The target is a bacterial CopZ zinc binding domain-containing protein, possibly just one domain of it: MKTFKNCTCCKSPWLTREDFLNDTSVELIGYQVNFSYLELGYFLFNHLDCESTIAIPADRFRDFYEGPVFSQRLTGTEFCQGLCKDFNQLDPCDRKCECAYVREIMQVIRTWPKSMQRLAQAAQG

The starting design is a minibinder of 74 residues: QSYFFSKLEDYENIQRIQEIFYKLRKGEDLDEDDKRFFIEFGEDLLKDEAAFHFLDDEEYDEYMEELEEYLEKQ

This is the structural model for those sequences.
Amino acid sequence: MKTFKNCTCCKSPWLTREDFLNDTSVELIGYQVNFSYLELGYFLFNHLDCESTIAIPADRFRDFYEGPVFSQRLTGTEFCQGLCKDFNQLDPCDRKCECAYVREIMQVIRTWPKSMQRLAQAAQG
Amino acid sequence: QSYFFSKLEDYENIQRIQEIFYKLRKGEDLDEDDKRFFIEFGEDLLKDEAAFHFLDDEEYDEYMEELEEYLEKQ
């Protein structure tokens, strides 16, 4: 069975996507867009244990969004906030733009409950 | 911020190779410029640590298998 991802620096494996997202050493830091194929753009993560960056194509998280997907490209127009041109922007896009769904996926990832936070919350409660 | 795909030349090469693999996985034919680029530079670009340092070993092996299968059919 293939792992979901291995760190390209320290070679640590994550067997599943949930293992990756649950890991407190993994933190979403951005999105490097590909305007030709938005799903081929990279979500960027810090791997804090080894001070490296992990890049995973956005299509590996496509199922996190089930809402409307728009075909309209607003990038470069006066109606675009420019969020996708800045790889370290994590905010959602409120426009009916082709890239908006990717930024909604980012919200799911950036608010993902981490395993250590779940344990710490249980211990306090 | 400063060490991702920020170098223009490396980013364009990474994108182009990714788009070629994406087309092949969808069963699309490559145009002659993409075929030429893929055949002539695909292996060297995949092996270039500066260009594809984000590929883990499994991702690398998968892309190399797909490249080899494509080359066998040409």
């Amino acid at each position: 069975m293939k792992t979901f991802k291995n760190c390209t620096c320290c070679k640590s494996p994550w067997l599943t996507r949930e293992d990756f997202l649950n890991d407190t050493s993994v933190e979403l830091i951005g999105y490097q867009v590909n305007f030709s194929y938005l799903e081929l753009g990279y979500f960027l993560f810090n791997h804090l244990d080894c001070e490296s960056t992990i890049a995973i194509p956005a299509d590996r998280f496509r199922d996190f969004y089930e809402g409307p997907v728009f075909s309209q490209r607003l990038t470069g127009t006066e109606f675009c906030q420019g969020l996708c041109k800045d790889f370290n922007q994590l905010d959602p896009c409120d426009r009916k733009c082709e890239c908006a769904y990717v930024r909604e996926i980012m919200q799911v990832i950036r608010t993902w409950p981490k395993s250590m936070q779940r344990l710490a919350q249980a211990a306090q409660g | 911020q400063s060490y991702f795909f920020s170098k223009l030349e490396d980013y364009e090469n990474i994108q182009r190779i990714q788009e070629i693999f994406y087309k092949l996985r969808k069963g699309e034919d490559l145009d002659e410029d993409d075929k030429r680029f893929f055949i002539e530079f695909g292996e060297d670009l995949l092996k270039d640590e500066a260009a594809f340092h984000f590929l883990d070993d499994e991702e690398y092996d998968e892309y190399m298998e797909e490249l080899e299968e494509y080359l066998e059919k040409q």

The site spans the target's strands and neighbouring loops. Target Tyr42, Leu44, Ala55 and Phe87 offer nonpolar surface, Tyr37, Glu39 and Leu40 form a mixed patch facing the binder's first helix, and the stretch from Lys2 to Thr8 presents positive charges and hydrogen-bonding groups. All structures and outcomes here come from computational prediction, and none has been measured at the bench. The starting design serves as the first running best.

The first mutant combines p.Phe4His and p.Glu62Tyr. Binder Phe4, in the opening loop, lies against target Leu44, Thr53 and Phe87, while binder Glu62, in helix 4, forms a salt bridge with target Lys2. The mutant ranks far worse and has no reliable predicted pose. A polar ring on nonpolar surface and a lost charge pair could both contribute.

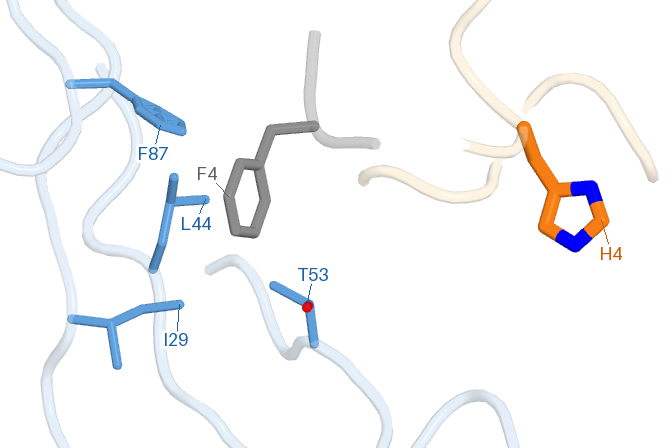
The p.Phe4His swap is overlaid on the earlier pose, with the old side chain gray, the new one orange, and target Ile29, Leu44, Thr53 and Phe87 blue. Throughout, dashed lines are the polar contacts of just the one model drawn; a bond that most other predictions lack is treated as absent in the text.

Next come p.Phe54Ile and p.Glu62Arg. Binder Phe54, in helix 3, touches target Ala55 and hydrogen-bonds through its backbone to target Lys5; binder Glu62 pairs with target Lys2. This pair ranks worse. The binder shifts, its Ile54 meets target Tyr42, and its Arg62 finds no lasting partner. Despite new contacts elsewhere, binder Tyr11 and Asp56 lose hydrogen bonds. Either the missing ring or the reversed charge may be responsible.

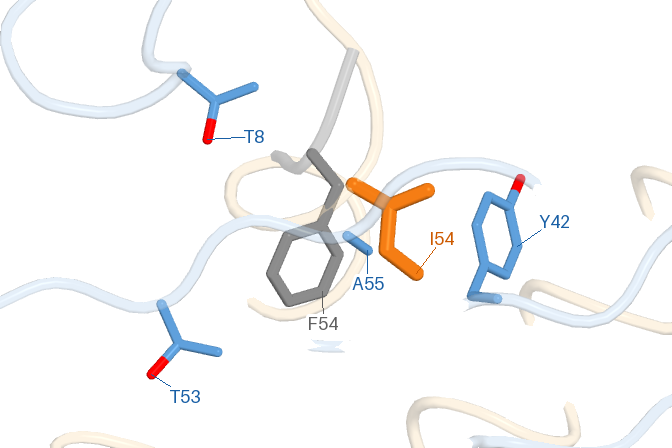
The p.Phe54Ile swap is shown with target Thr8, Tyr42, Thr53 and Ala55.

Another mutant carries p.Tyr22Met and p.Glu58Ser. Binder Tyr22, in helix 1, rests on target Tyr37, Glu39 and Leu40 and hydrogen-bonds to that glutamate. Binder Glu58, in helix 4, touches target Lys2 and bonds to the backbone and side chain of target Thr3. The result ranks far worse, with no dependable placement. Methionine lacks a ring and serine has little reach, but their effects cannot be separated.

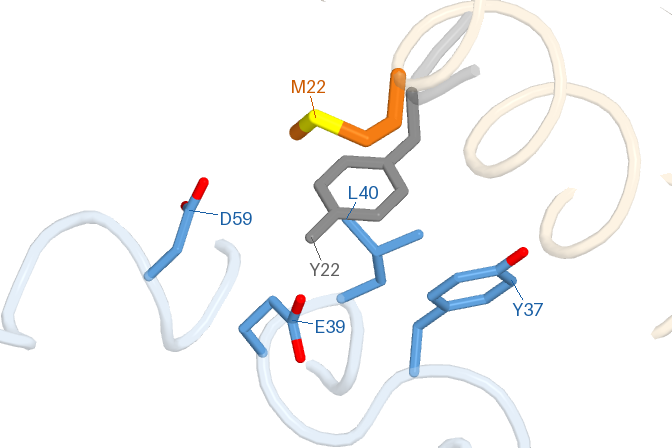
Overlaid on the earlier pose, p.Tyr22Met appears beside target Tyr37, Glu39 and Leu40.

The single swap p.Phe4Gly removes the binder ring that meets target Leu44, Thr53 and Phe87. It ranks worse, and the pose becomes uncertain. Glycine probably sacrifices nonpolar contact while also loosening the loop.

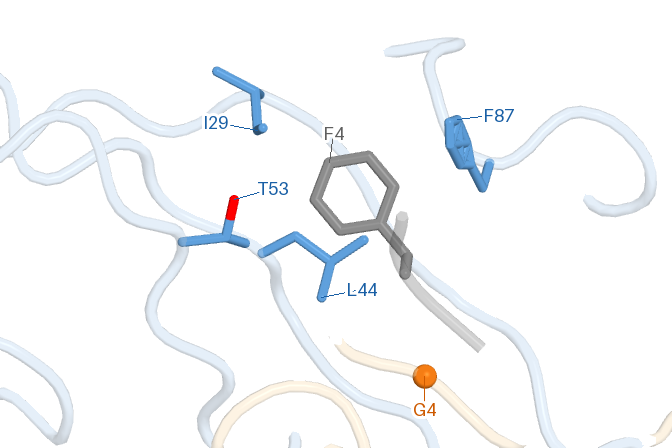
Target Ile29, Leu44, Thr53 and Phe87 surround p.Phe4Gly, superimposed on the earlier pose.

With p.Tyr22Leu, a branched aliphatic side chain replaces the binder ring on target Tyr37, Glu39 and Leu40. This mutant ranks far worse and cannot be placed with confidence. Hydrophobicity alone seems insufficient here: leucine, like methionine, offers neither a flat face nor a hydrogen-bond donor.

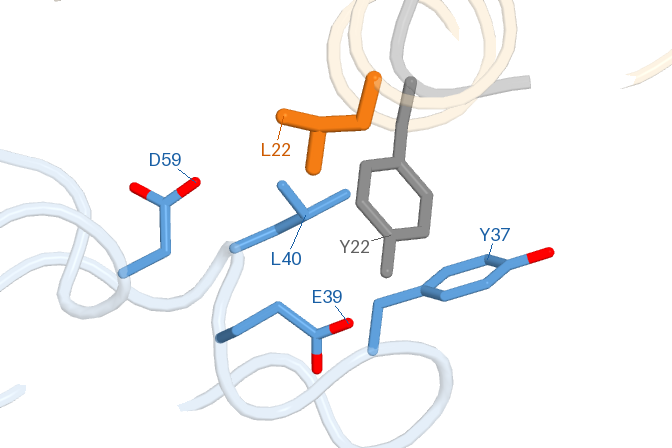
The p.Tyr22Leu swap is laid onto the earlier pose near target Tyr37, Glu39 and Leu40.

The swaps p.Phe5Leu, p.Glu19Lys and p.Leu55Tyr arrive together. Binder Phe5, in the opening loop, contacts target Gln32 and Tyr42. Binder Glu19, in helix 1, bonds to target Asn34 and leans on Tyr37, while the binder's loop residue Leu55 grazes target Thr8. The combination ranks far worse. Without a trustworthy pose, contacts cannot show which swap matters.

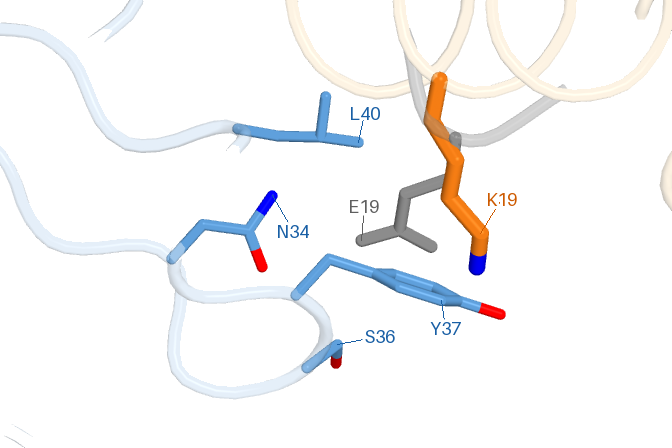
The p.Glu19Lys swap is drawn with target Asn34, Ser36, Tyr37 and Leu40.

In helix 4, p.Glu59Asp shortens a binder side chain that lies along target Lys5 and forms a salt bridge with it. The mutant ranks worse, leaving the binder's position unresolved. Since the charge is unchanged, reach may matter, as may aspartate's lower preference for helices.

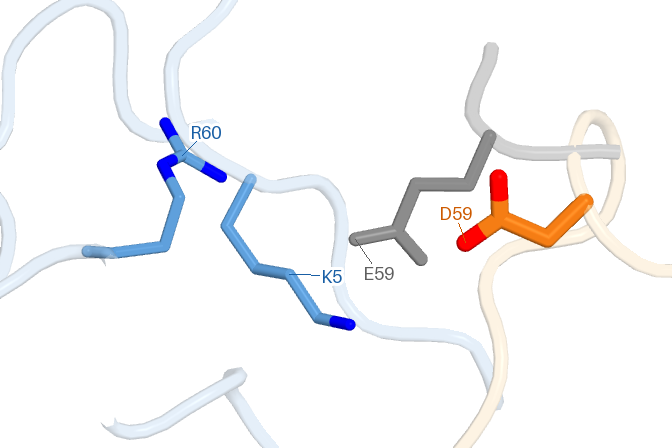
Target Lys5 and Arg60 appear with p.Glu59Asp.

A further mutant joins p.Asp56Glu, p.Glu58Gly and p.Glu59Gln. Binder Asp56, in the loop before helix 4, hydrogen-bonds to the backbone and side chain of target Asn6; binder Glu58 engages target Lys2 and Thr3, and binder Glu59 target Lys5. Together the swaps rank worse, and no clear pose emerges. Changing length, flexibility and charge at once plausibly disturbs the fit to this polar stretch.

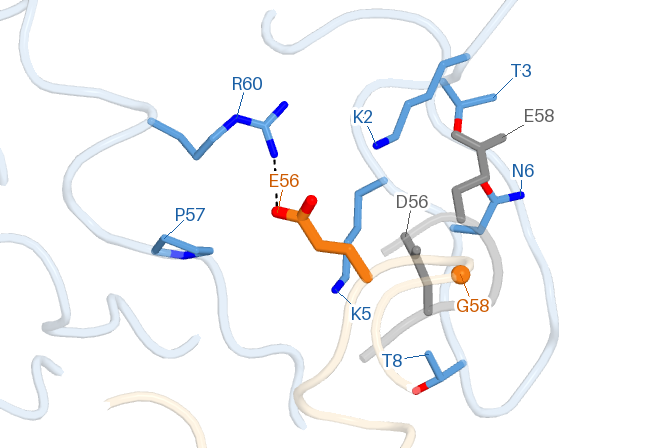
The p.Asp56Glu and p.Glu58Gly swaps are shown near target Lys2, Thr3, Lys5 and Asn6.

On its own, p.Asp56Met replaces the binder carboxylate that bonds to target Asn6. It ranks far worse and yields no convincing arrangement of the complex. A likely reason is that methionine's long, largely nonpolar side chain substitutes poorly for a compact hydrogen-bond acceptor.

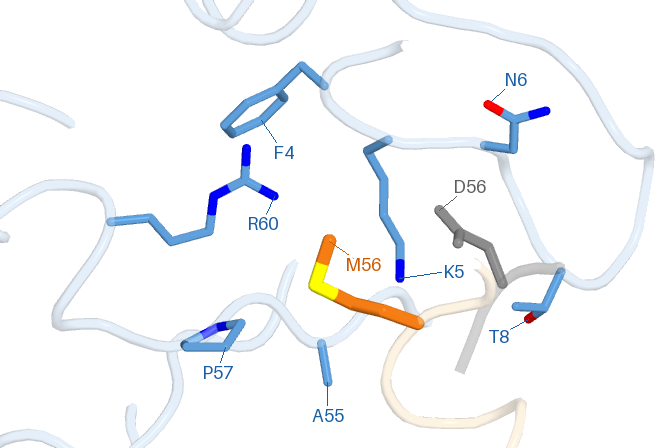
The p.Asp56Met swap appears among target residues including Lys5, Asn6, Thr8 and Arg60.

The swap p.Phe54Tyr adds a hydroxyl to the binder ring beside target Ala55. This mutant ranks far better and becomes the running best. Binder Tyr54 keeps that contact and the backbone bond to target Lys5, while gaining a hydrogen bond to target Gln32 and packing against Tyr42. Elsewhere, binder Lys23 meets target Tyr37, although binder Gln18 and His53 lose hydrogen bonds. The hydroxyl probably anchors a ring that already fits, something isoleucine cannot offer.

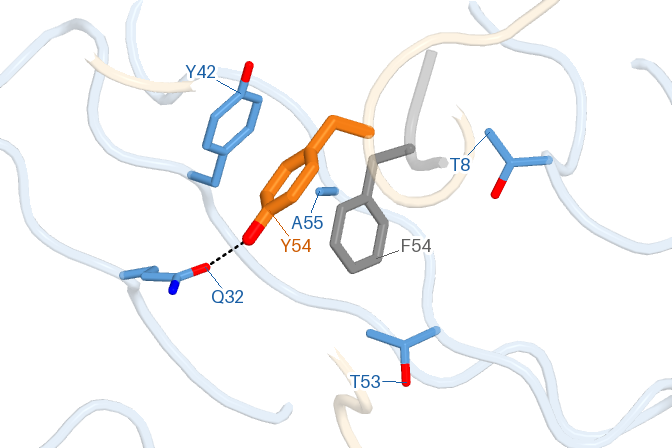
The p.Phe54Tyr swap is shown with target Gln32, Tyr42, Thr53 and Ala55.

Onto this background go p.Tyr11Arg, p.Asp56Leu and p.Glu62Lys. Binder Tyr11, in helix 1, bonds to the backbone of target Gln32 and Val33 and touches Tyr42; binder Asp56 and Glu62 still engage target Asn6 and Lys2. The mutant ranks far worse, with no settled pose. Lost hydrogen bonds and added positive charge near the target's lysines are both plausible causes.

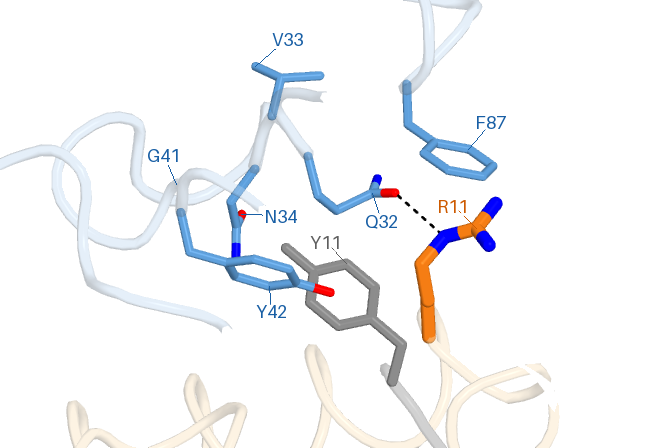
Target Gln32, Val33, Asn34 and Tyr42 are drawn around p.Tyr11Arg.

The next mutant combines p.Gln1Arg, p.Ser2Glu and p.Glu58Pro. The binder's first two residues only brush target Ile29 and Asn46, whereas its Glu58 bonds to target Thr3. This set ranks far worse, and its placement is unreliable. Proline cannot make those side-chain bonds and may distort helix 4, though the new terminal charges could also contribute.

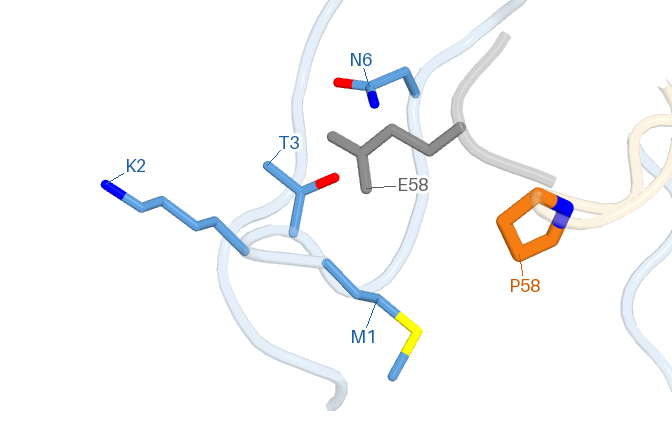
The p.Glu58Pro swap is shown beside target Met1, Lys2, Thr3 and Asn6.

The swaps p.Ser2Pro and p.Ile14Phe alter light contacts: binder Ser2 skims target Ile29 and Asn46, and binder Ile14, in helix 1, just reaches target Tyr42. The pair ranks better, and both join Tyr54 in the running best. Binder Pro2 now sits against target Ile29, Thr53 and Phe87, and binder Phe14 against target Tyr42. Binder Gln18 trades its packing and a bond to target Leu40 for a hydrogen bond to Tyr42. Fuller coverage of nonpolar surface may explain the gain, though neither swap is tested alone.

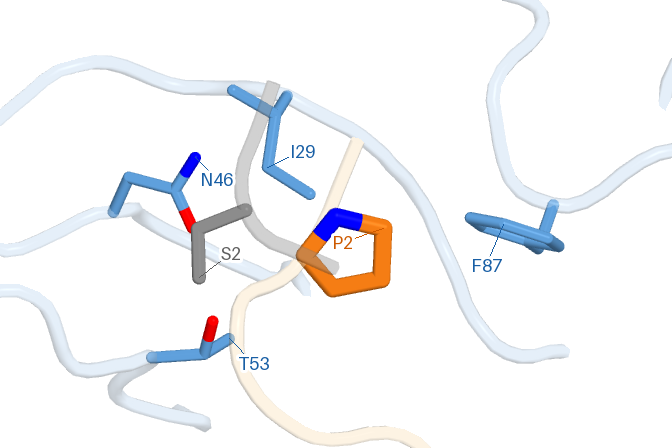
With the old binder laid onto the new pose, p.Ser2Pro appears by target Ile29, Asn46, Thr53 and Phe87.

Then come p.Gln18Met, p.Tyr22His and p.Glu58Gln. Binder Gln18, in helix 1, bonds to target Tyr42, binder Tyr22 covers target Tyr37, Glu39 and Leu40, and binder Glu58 bonds to target Thr3. The mutant ranks better, so all three are carried forward. Binder Met18 makes only glancing contact, His22 reproduces the tyrosine's packing and hydrogen bond, and Gln58 keeps the bonds to target Thr3 while touching Lys2. Binder Asp56 loses its bond to the target Asn6 side chain. Histidine's flat, polar ring may explain why it is tolerated where leucine is not, but the contacts do not clearly explain the improvement.

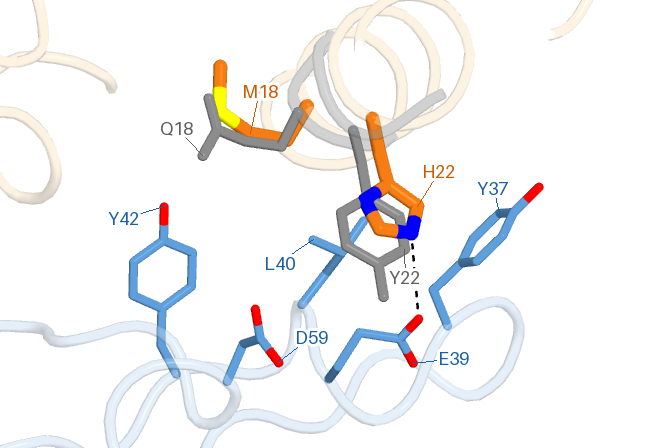
The p.Tyr22His and p.Gln18Met swaps are drawn with target Tyr37, Glu39, Leu40 and Tyr42.

In helix 1, p.Glu19Val accompanies p.Lys26Val. Binder Glu19 bonds to target Asn34 and touches Tyr37 and Leu40, while binder Lys26 scarcely reaches target Tyr37. The mutant ranks about the same, and neither swap is kept. Binder Val19 preserves the packing without the bond, and Val26 has no stable partner. Binder His22 loses contact with target Glu39, while binder Glu28 gains a bond to target Tyr37. The lost bonds may be dispensable, or offset by the new one.

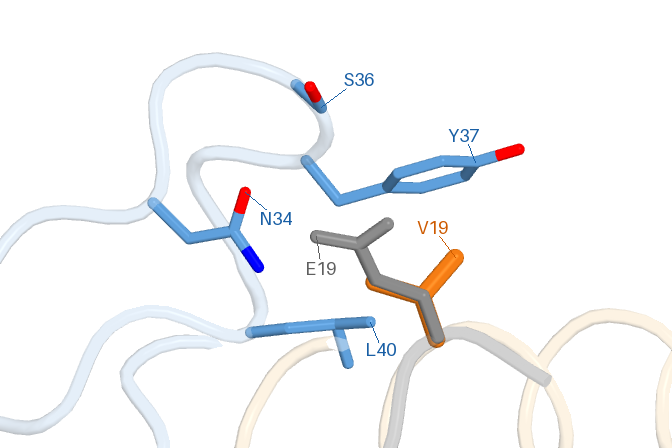
Target Asn34, Ser36, Tyr37 and Leu40 appear with p.Glu19Val.

The swap p.Asp56Leu, now made alone, replaces a binder residue that touches target Lys5 and Asn6 and bonds to the latter's backbone. It ranks far worse, with no credible pose. Leucine resembles aspartate in shape but cannot accept that bond, suggesting, as methionine does, that this position depends on polarity.

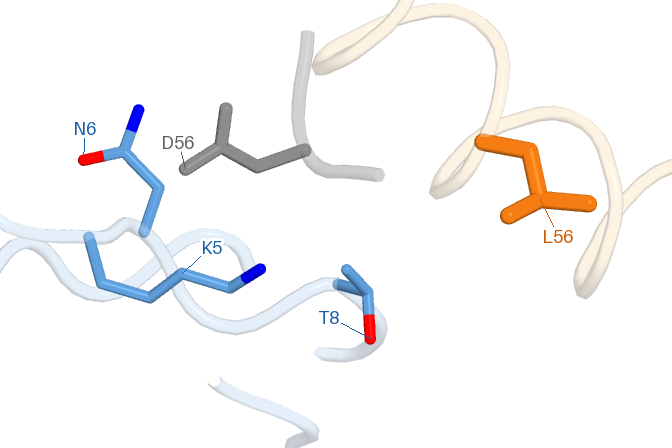
The p.Asp56Leu swap is superimposed on the earlier pose beside target Lys5, Asn6 and Thr8.

The best design overall carries p.Ser2Pro, p.Ile14Phe, p.Gln18Met, p.Tyr22His, p.Phe54Tyr and p.Glu58Gln. It ranks far better than the start and has a confidently predicted interface. Its sequence is: QPYFFSKLEDYENFQRIMEIFHKLRKGEDLDEDDKRFFIEFGEDLLKDEAAFHYLDDQEYDEYMEELEEYLEKQ

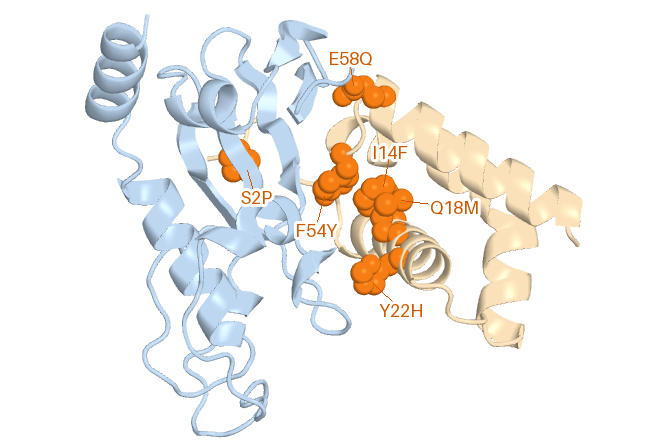
The final complex shows the target in pale blue and the binder in pale orange, with side chains that differ from the start as orange spheres.

For this target, the predictions favor aromatic side chains that combine packing with polar contacts. The clearest case is binder Tyr54, which reaches target Gln32, Tyr42 and Ala55, with binder Tyr11 and Phe14 covering adjoining surface. Binder position 22 appears to need a flat, polar ring, tyrosine or histidine, against target Tyr37, Glu39 and Leu40. The opening loop is favored with nonpolar rings: in the final model, binder Pro2 and Phe5 cover the surface around target Phe87, while binder Phe4 bonds through its backbone to target Thr53.

Along the target's lysine-bearing stretch, the predictions favor binder Asp56, glutamate at 59, and glutamate or glutamine at 58. Glutamate at 62 also fits, although 58 and 62 change only alongside other positions. The swaps most clearly to avoid are a hydrophobic residue at 56, an aliphatic one at 22, a shorter acid at 59 and glycine at 4.